# An antibody Fv against the DsbD N-terminal domain

Our target was a thiol:disulfide interchange protein DsbD N-terminal domain-containing protein from Betaproteobacteria.

Target: MKRLFTLLVVCCFSQAGANNLSNSNAEAFYRLSGKLIERNKLVLTYNIDHCCYIYKRSLSFNSLVAGAEISNVIFPTALQHKDEFFGDVEVYRGKLVIKMDVEISQAHQKLGALKLAAKHQGCSDEGICFLPEDNILSFSFLPGLD

Starting Fv, numbered sequentially along each chain: VH: EVQLVESGGGLVQPKGSLKLSCAASGFNIELVLMNWVRQAPGKGLEWVARIRTEDQNYVTYYADSVKDRFTISRDDSQSMLYLQMNNLKTEDTAMYYCVRSMLSYWGQGTSVTVSS VL: DIQMTQSPASLSASVGETVTITCRASGNIRIFLAWFQQKQGKSPQLLVYNANNLLDGVPSRFSGSGSGTQYSLKINSLQPEDFGSYYCQHYGDNRYTFGGGTKLEIK

None of these binders was made or tested; every structure and binding effect is a prediction.

## The VH loops and their VL neighbours

We began with VH Leu103→Asn and VL Asp93→Asn. The old residues only grazed the target's Glu126 and His50, respectively. Predicted binding after these swaps was about the same, so the starting design remained our baseline. Both asparagines stayed just as marginal, although some contacts with target Asp125 and Glu126 slipped elsewhere.

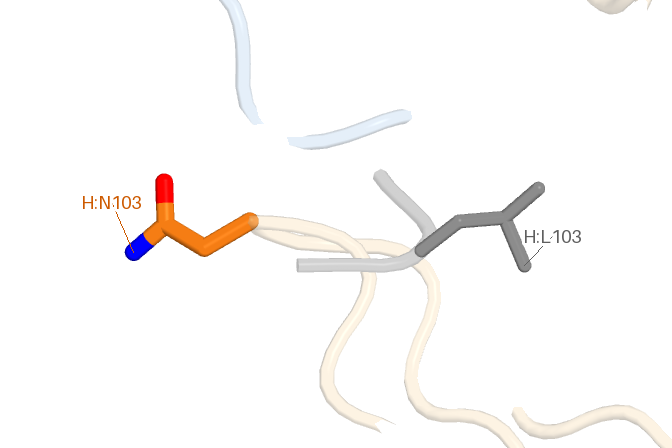
VH Leu103→Asn, with the old side chain gray and the new one orange; target residues, blue in these close-ups, are too distant to appear. In every panel, a dashed line is a polar contact in that particular model; the text goes by what most predictions agree on, which may be fewer bonds.

Next, consider VH Ser101→Arg, in CDR-H3, where serine rested against target Glu126. This swap tended to leave modelled binding alone and was not kept. Arginine formed a salt bridge with target Glu84 and packed against Glu126 and Gly127. But the pose shifted, and losses elsewhere, including VH Met102's backbone hydrogen bond to Glu126, may have cancelled the gain.

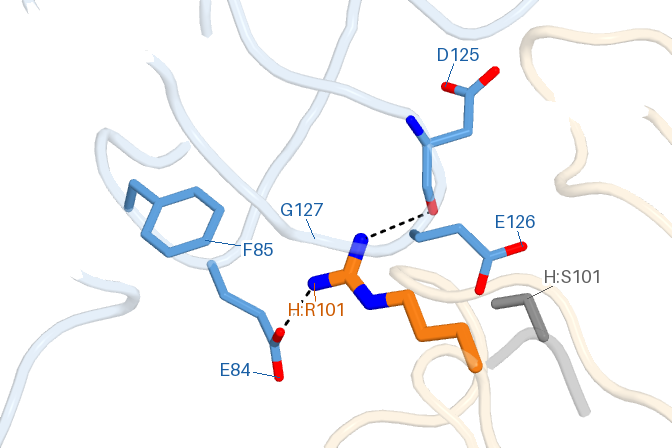
VH Ser101→Arg with target Glu84, Phe85, Asp125, Glu126 and Gly127.

Round three was VH Gln56→Trp, at a CDR-H2 position that just brushed target Arg93. Judged against the baseline, it weakened predicted binding. No reliable pose emerged, so a poor fit for the large ring was only a guess.

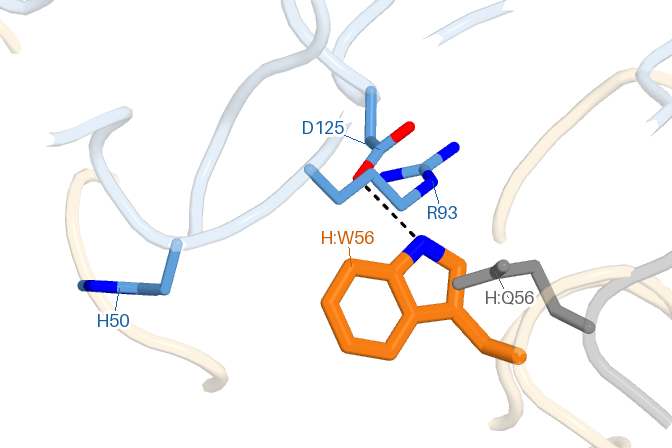
VH Gln56→Trp with target His50, Arg93 and Asp125.

Round four paired VH Leu33→Tyr with VL Phe32→Trp. The leucine lay against target Asp125, and the phenylalanine against Phe29, Cys51 and Phe130. Computed affinity fell far below the baseline. Again the placement was uncertain; enlarging two side chains already in contact may have crowded the interface.

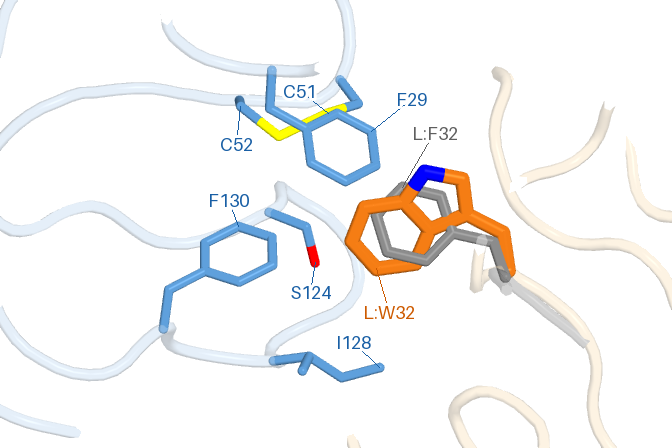
VL Phe32→Trp with target Phe29, Cys51, Cys52, Ser124, Ile128 and Phe130.

Then came VH Leu31→Val and VH Leu103→Lys. Leu31, in CDR-H1, covered target Lys82, Asp83 and Glu84, while Leu103 skimmed Glu126. Predicted binding after this pair was stronger, and it became the baseline. Valine kept the same partners, lysine made no lasting contact, and VL Phe32 lost target Phe130, so the contacts did not explain the gain. Perhaps a positive charge suited this acidic neighbourhood, but neither swap was tried alone.

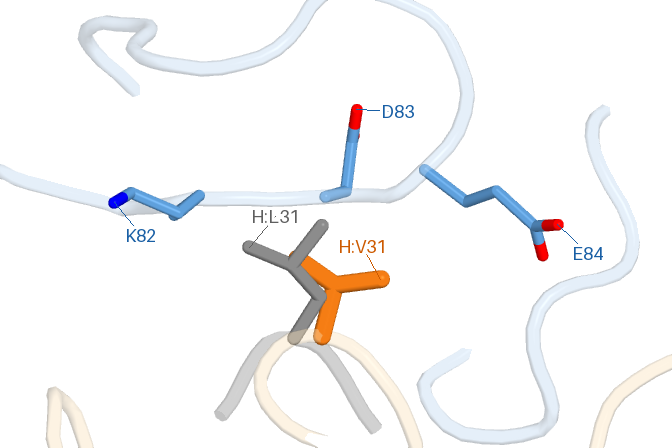
VH Leu31→Val with target Lys82, Asp83 and Glu84.

## Around the target's Asp125–Glu126 loop

Now take VH Leu33→Phe with VH Ser101→Ala. Leucine packed against target Asp125, and serine by then scarcely reached Glu126. Together the swaps tended to worsen modelled binding. Each new residue reproduced its predecessor's contact, leaving no obvious cause.

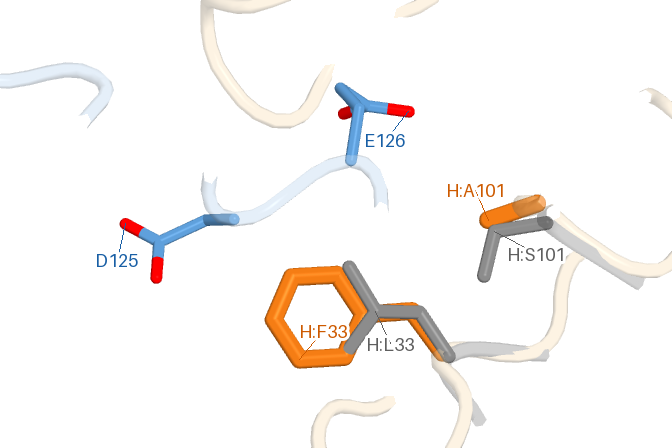
VH Leu33→Phe and Ser101→Ala with target Asp125 and Glu126.

Round seven combined VH Arg52→Lys with VL Arg30→Gln, Phe32→Trp and Tyr49→Trp. On the target, Arg52 formed a salt bridge with Asp125, close to the like-charged Arg93. Arg30 bridged to Asp49 and lay against Glu27 and Phe29, Phe32 met Phe29 and Cys51, and the framework residue Tyr49 grazed Ile128.

Against the baseline, this set diminished predicted binding. Trp32 added target Ser124 and Phe130, and Trp49 settled onto Ile128, but both salt bridges vanished. Even lysine, with its positive charge, hardly reached Asp125. The extra packing probably could not repay the lost charge pairing.

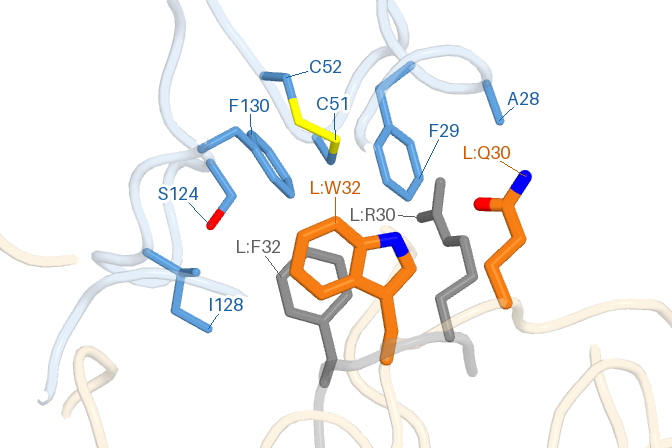
VL Phe32→Trp and Arg30→Gln with target residues including Phe29, Cys51, Ser124 and Phe130.

Round eight brought VH Leu33→His, facing target Asp125, and VL Ile31→Leu, where isoleucine touched target Phe29. Expected affinity dropped below the baseline. Histidine gained a hydrogen bond to the Asp125 backbone, but the new VL leucine had no steady partner. Either swap might have been responsible, though every ring tried at VH 33 had appeared in a weaker design.

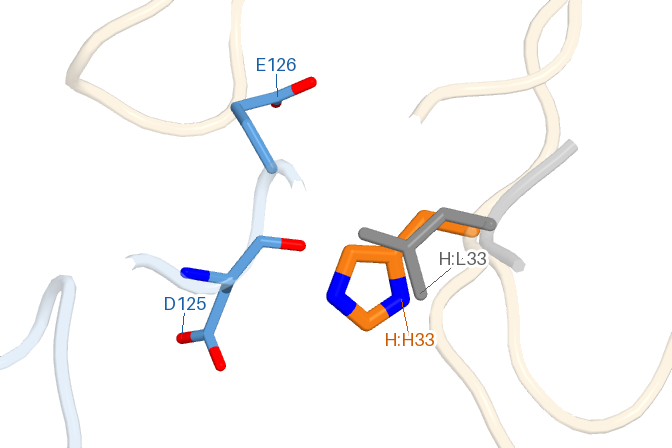
VH Leu33→His with target Asp125 and Glu126.

We then tried VH Ser101→Asp and VL Tyr96→Ile. The serine sat at the fringe of target Glu126, while the tyrosine, in CDR-L3, hydrogen-bonded to it. Binding afterwards was predicted to be weaker. Isoleucine could not supply that bond, aspartate put a negative charge near the glutamate, and the pose moved. Both changes plausibly suited an acidic partner poorly.

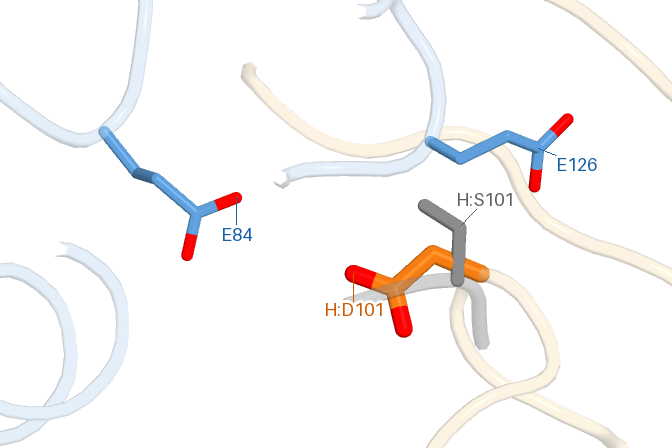
VH Ser101→Asp with target Glu84 and Glu126.

## CDR-L3 and the target's Asp49 and His50

Consider VL Gly92→Tyr, at a position that made only glancing contact with target His50. This swap improved modelled binding and was carried into the baseline. Tyrosine packed against target Asp49 and His50 and hydrogen-bonded to both, reaching His50 through a backbone bond. VL Arg30 also gained hydrogen bonds to the backbone of target Glu27 and Ala28, although VL Ile31 let go of Phe29. Here a single swap earned the credit, probably because a polar aromatic side chain used surface that glycine had left open.

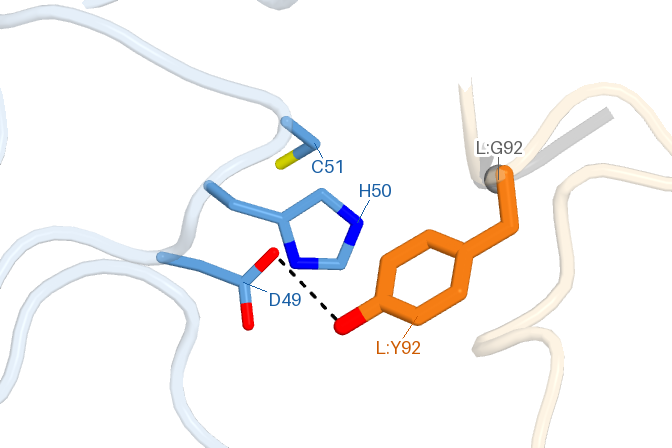
VL Gly92→Tyr with target Asp49, His50 and Cys51.

Round eleven made four VL swaps: Arg30→Ile, Tyr91→Trp, Tyr92→Ile and Tyr96→Ile. Arg30 had engaged target Glu27 through Phe29 and formed salt bridges with Glu27 and Asp49. Tyr92 held Asp49 and His50, Tyr91 leaned on Glu126, and Tyr96 hydrogen-bonded to it.

Compared with the baseline, predicted binding was greatly diminished. Ile30 kept only target Phe29, Ile92 and Ile96 lost steady contact, and VH Met102's backbone bond disappeared. Trp91 added Ile128 and VH Ser101 found a hydrogen bond to Glu126, but these gains apparently could not offset stripping polar partners from an acidic surface.

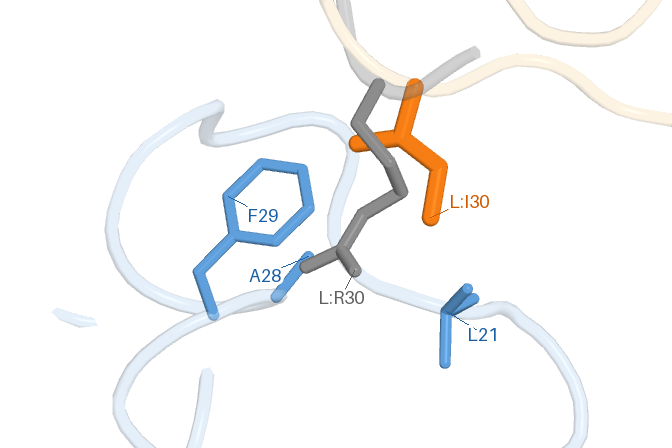
VL Arg30→Ile with target Leu21, Ala28 and Phe29.

## CDR-H3, CDR-H2 and the adjoining VL residues

Round twelve was VH Met102→Gly. Methionine packed against target Glu84, Phe85 and Gly127, and its backbone hydrogen-bonded to that of Glu126. Computed affinity held about level, and the baseline stayed. Glycine gave up the packing but preserved the bond, suggesting that this side chain contributed little overall.

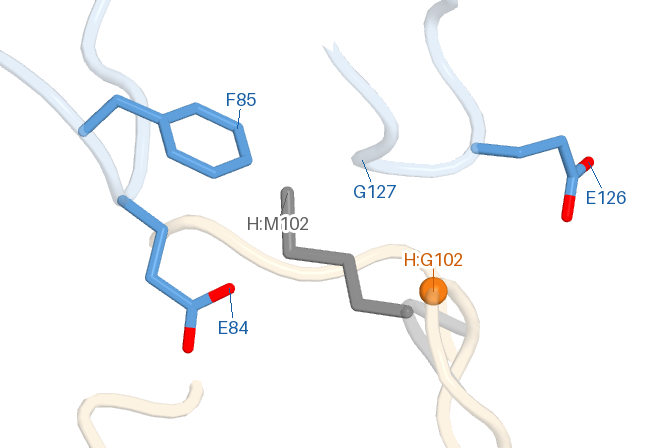
VH Met102→Gly with target Glu84, Phe85, Glu126 and Gly127.

Next were VH Arg50→Val, Asp55→Ile and Gln56→Asn, together with VL Tyr92→His. Arg50 formed a salt bridge with target Glu126, and Asp55 hydrogen-bonded to His81 and the Lys82 backbone. Gln56 brushed Arg93 and Asp125, while Tyr92 gripped Asp49 and His50.

Predicted binding after these swaps was far weaker, and no trustworthy pose was found. Valine and isoleucine could not provide those polar interactions, a likely cause, although the blame could not be divided among the swaps.

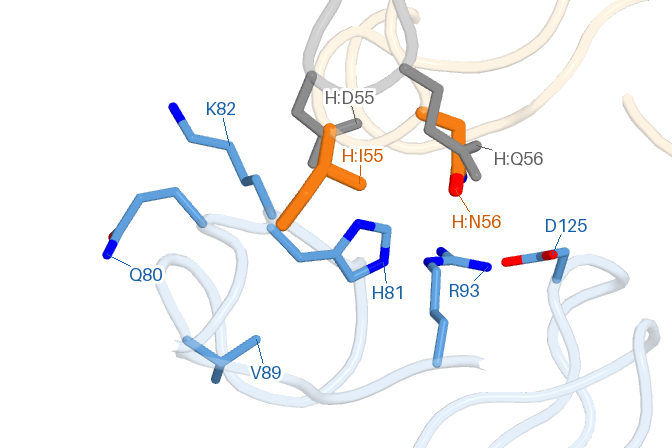
VH Asp55→Ile and Gln56→Asn with target residues including His81, Lys82, Arg93 and Asp125.

Now consider VH Met102→Gly again, joined by VL Asn50→Met, Tyr91→Ser and Tyr96→Trp. Met102 had the packing and backbone bond we just saw. Asn50, in CDR-L2, touched target Ile128; both tyrosines lay against Glu126, with Tyr96 hydrogen-bonding to it.

This combination strengthened modelled binding and became the baseline. Met50 reached target Leu21 as well as Ile128, a natural hydrophobic match. Ser91 still touched Glu126, and both Trp96 and Gly102 retained hydrogen bonds to it. As the pose shifted, VL Phe32 gained Glu126 and VL Tyr49 gained Ile128, while VH Leu33 lost Asp125 and VL Arg30 lost its bond to the Glu27 backbone. Since the glycine swap alone had changed little, the VL swaps probably mattered, but none was isolated.

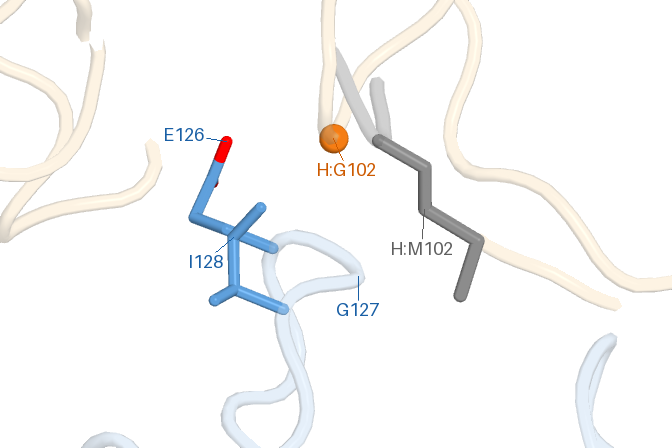
VH Met102→Gly with target Glu126, Gly127 and Ile128.

## The interface as a whole

That design was the overall best, with a confidently modelled interface and far stronger predicted binding than the start. It carried VH Leu31→Val, Met102→Gly and Leu103→Lys, plus VL Asn50→Met, Tyr91→Ser, Gly92→Tyr and Tyr96→Trp.

Final Fv: VH: EVQLVESGGGLVQPKGSLKLSCAASGFNIEVVLMNWVRQAPGKGLEWVARIRTEDQNYVTYYADSVKDRFTISRDDSQSMLYLQMNNLKTEDTAMYYCVRSGKSYWGQGTSVTVSS VL: DIQMTQSPASLSASVGETVTITCRASGNIRIFLAWFQQKQGKSPQLLVYMANNLLDGVPSRFSGSGSGTQYSLKINSLQPEDFGSYYCQHSYDNRWTFGGGTKLEIK

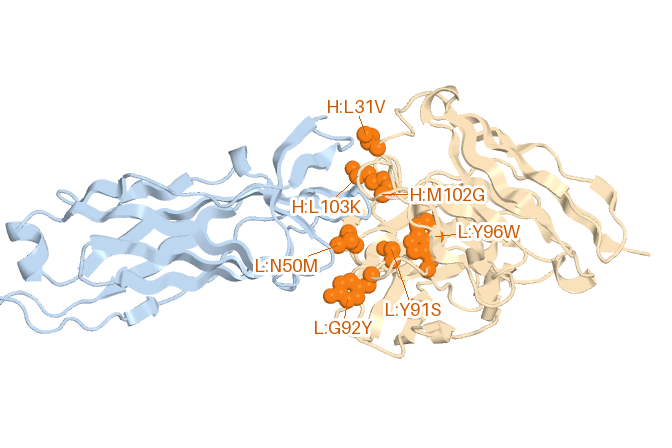
The whole final complex, target pale blue and binder pale orange, with side chains that differ from the start as orange spheres.

So what did this target want? The predictions favored arginines facing its acids: VH Arg50 at Glu126, VH Arg52 at Asp125, VH Arg100 at Glu84, and VL Arg30 at Glu27 and Asp49. Target Glu126 also took hydrogen bonds from the VH 102 backbone and from tyrosine or tryptophan at VL 96. The target's His81–Glu84 stretch was served by acidic VH Glu30 and Asp55, with compact Val31 for packing.

The clearest single gain was VL Tyr92, offering a ring and hydrogen bonds to target Asp49 and His50. The favored hydrophobic contacts were VL Phe32 on target Phe29 and Cys51, and VL Met50 on Leu21 and Ile128.

The predictions argued against tryptophan at VH 56 and, with less certainty because the swaps came in groups, against rings at VH 33, tryptophan at VL 32 and aspartate at VH 101. Above all, they disfavored trading the binder's salt bridges and hydrogen bonds for purely hydrophobic side chains.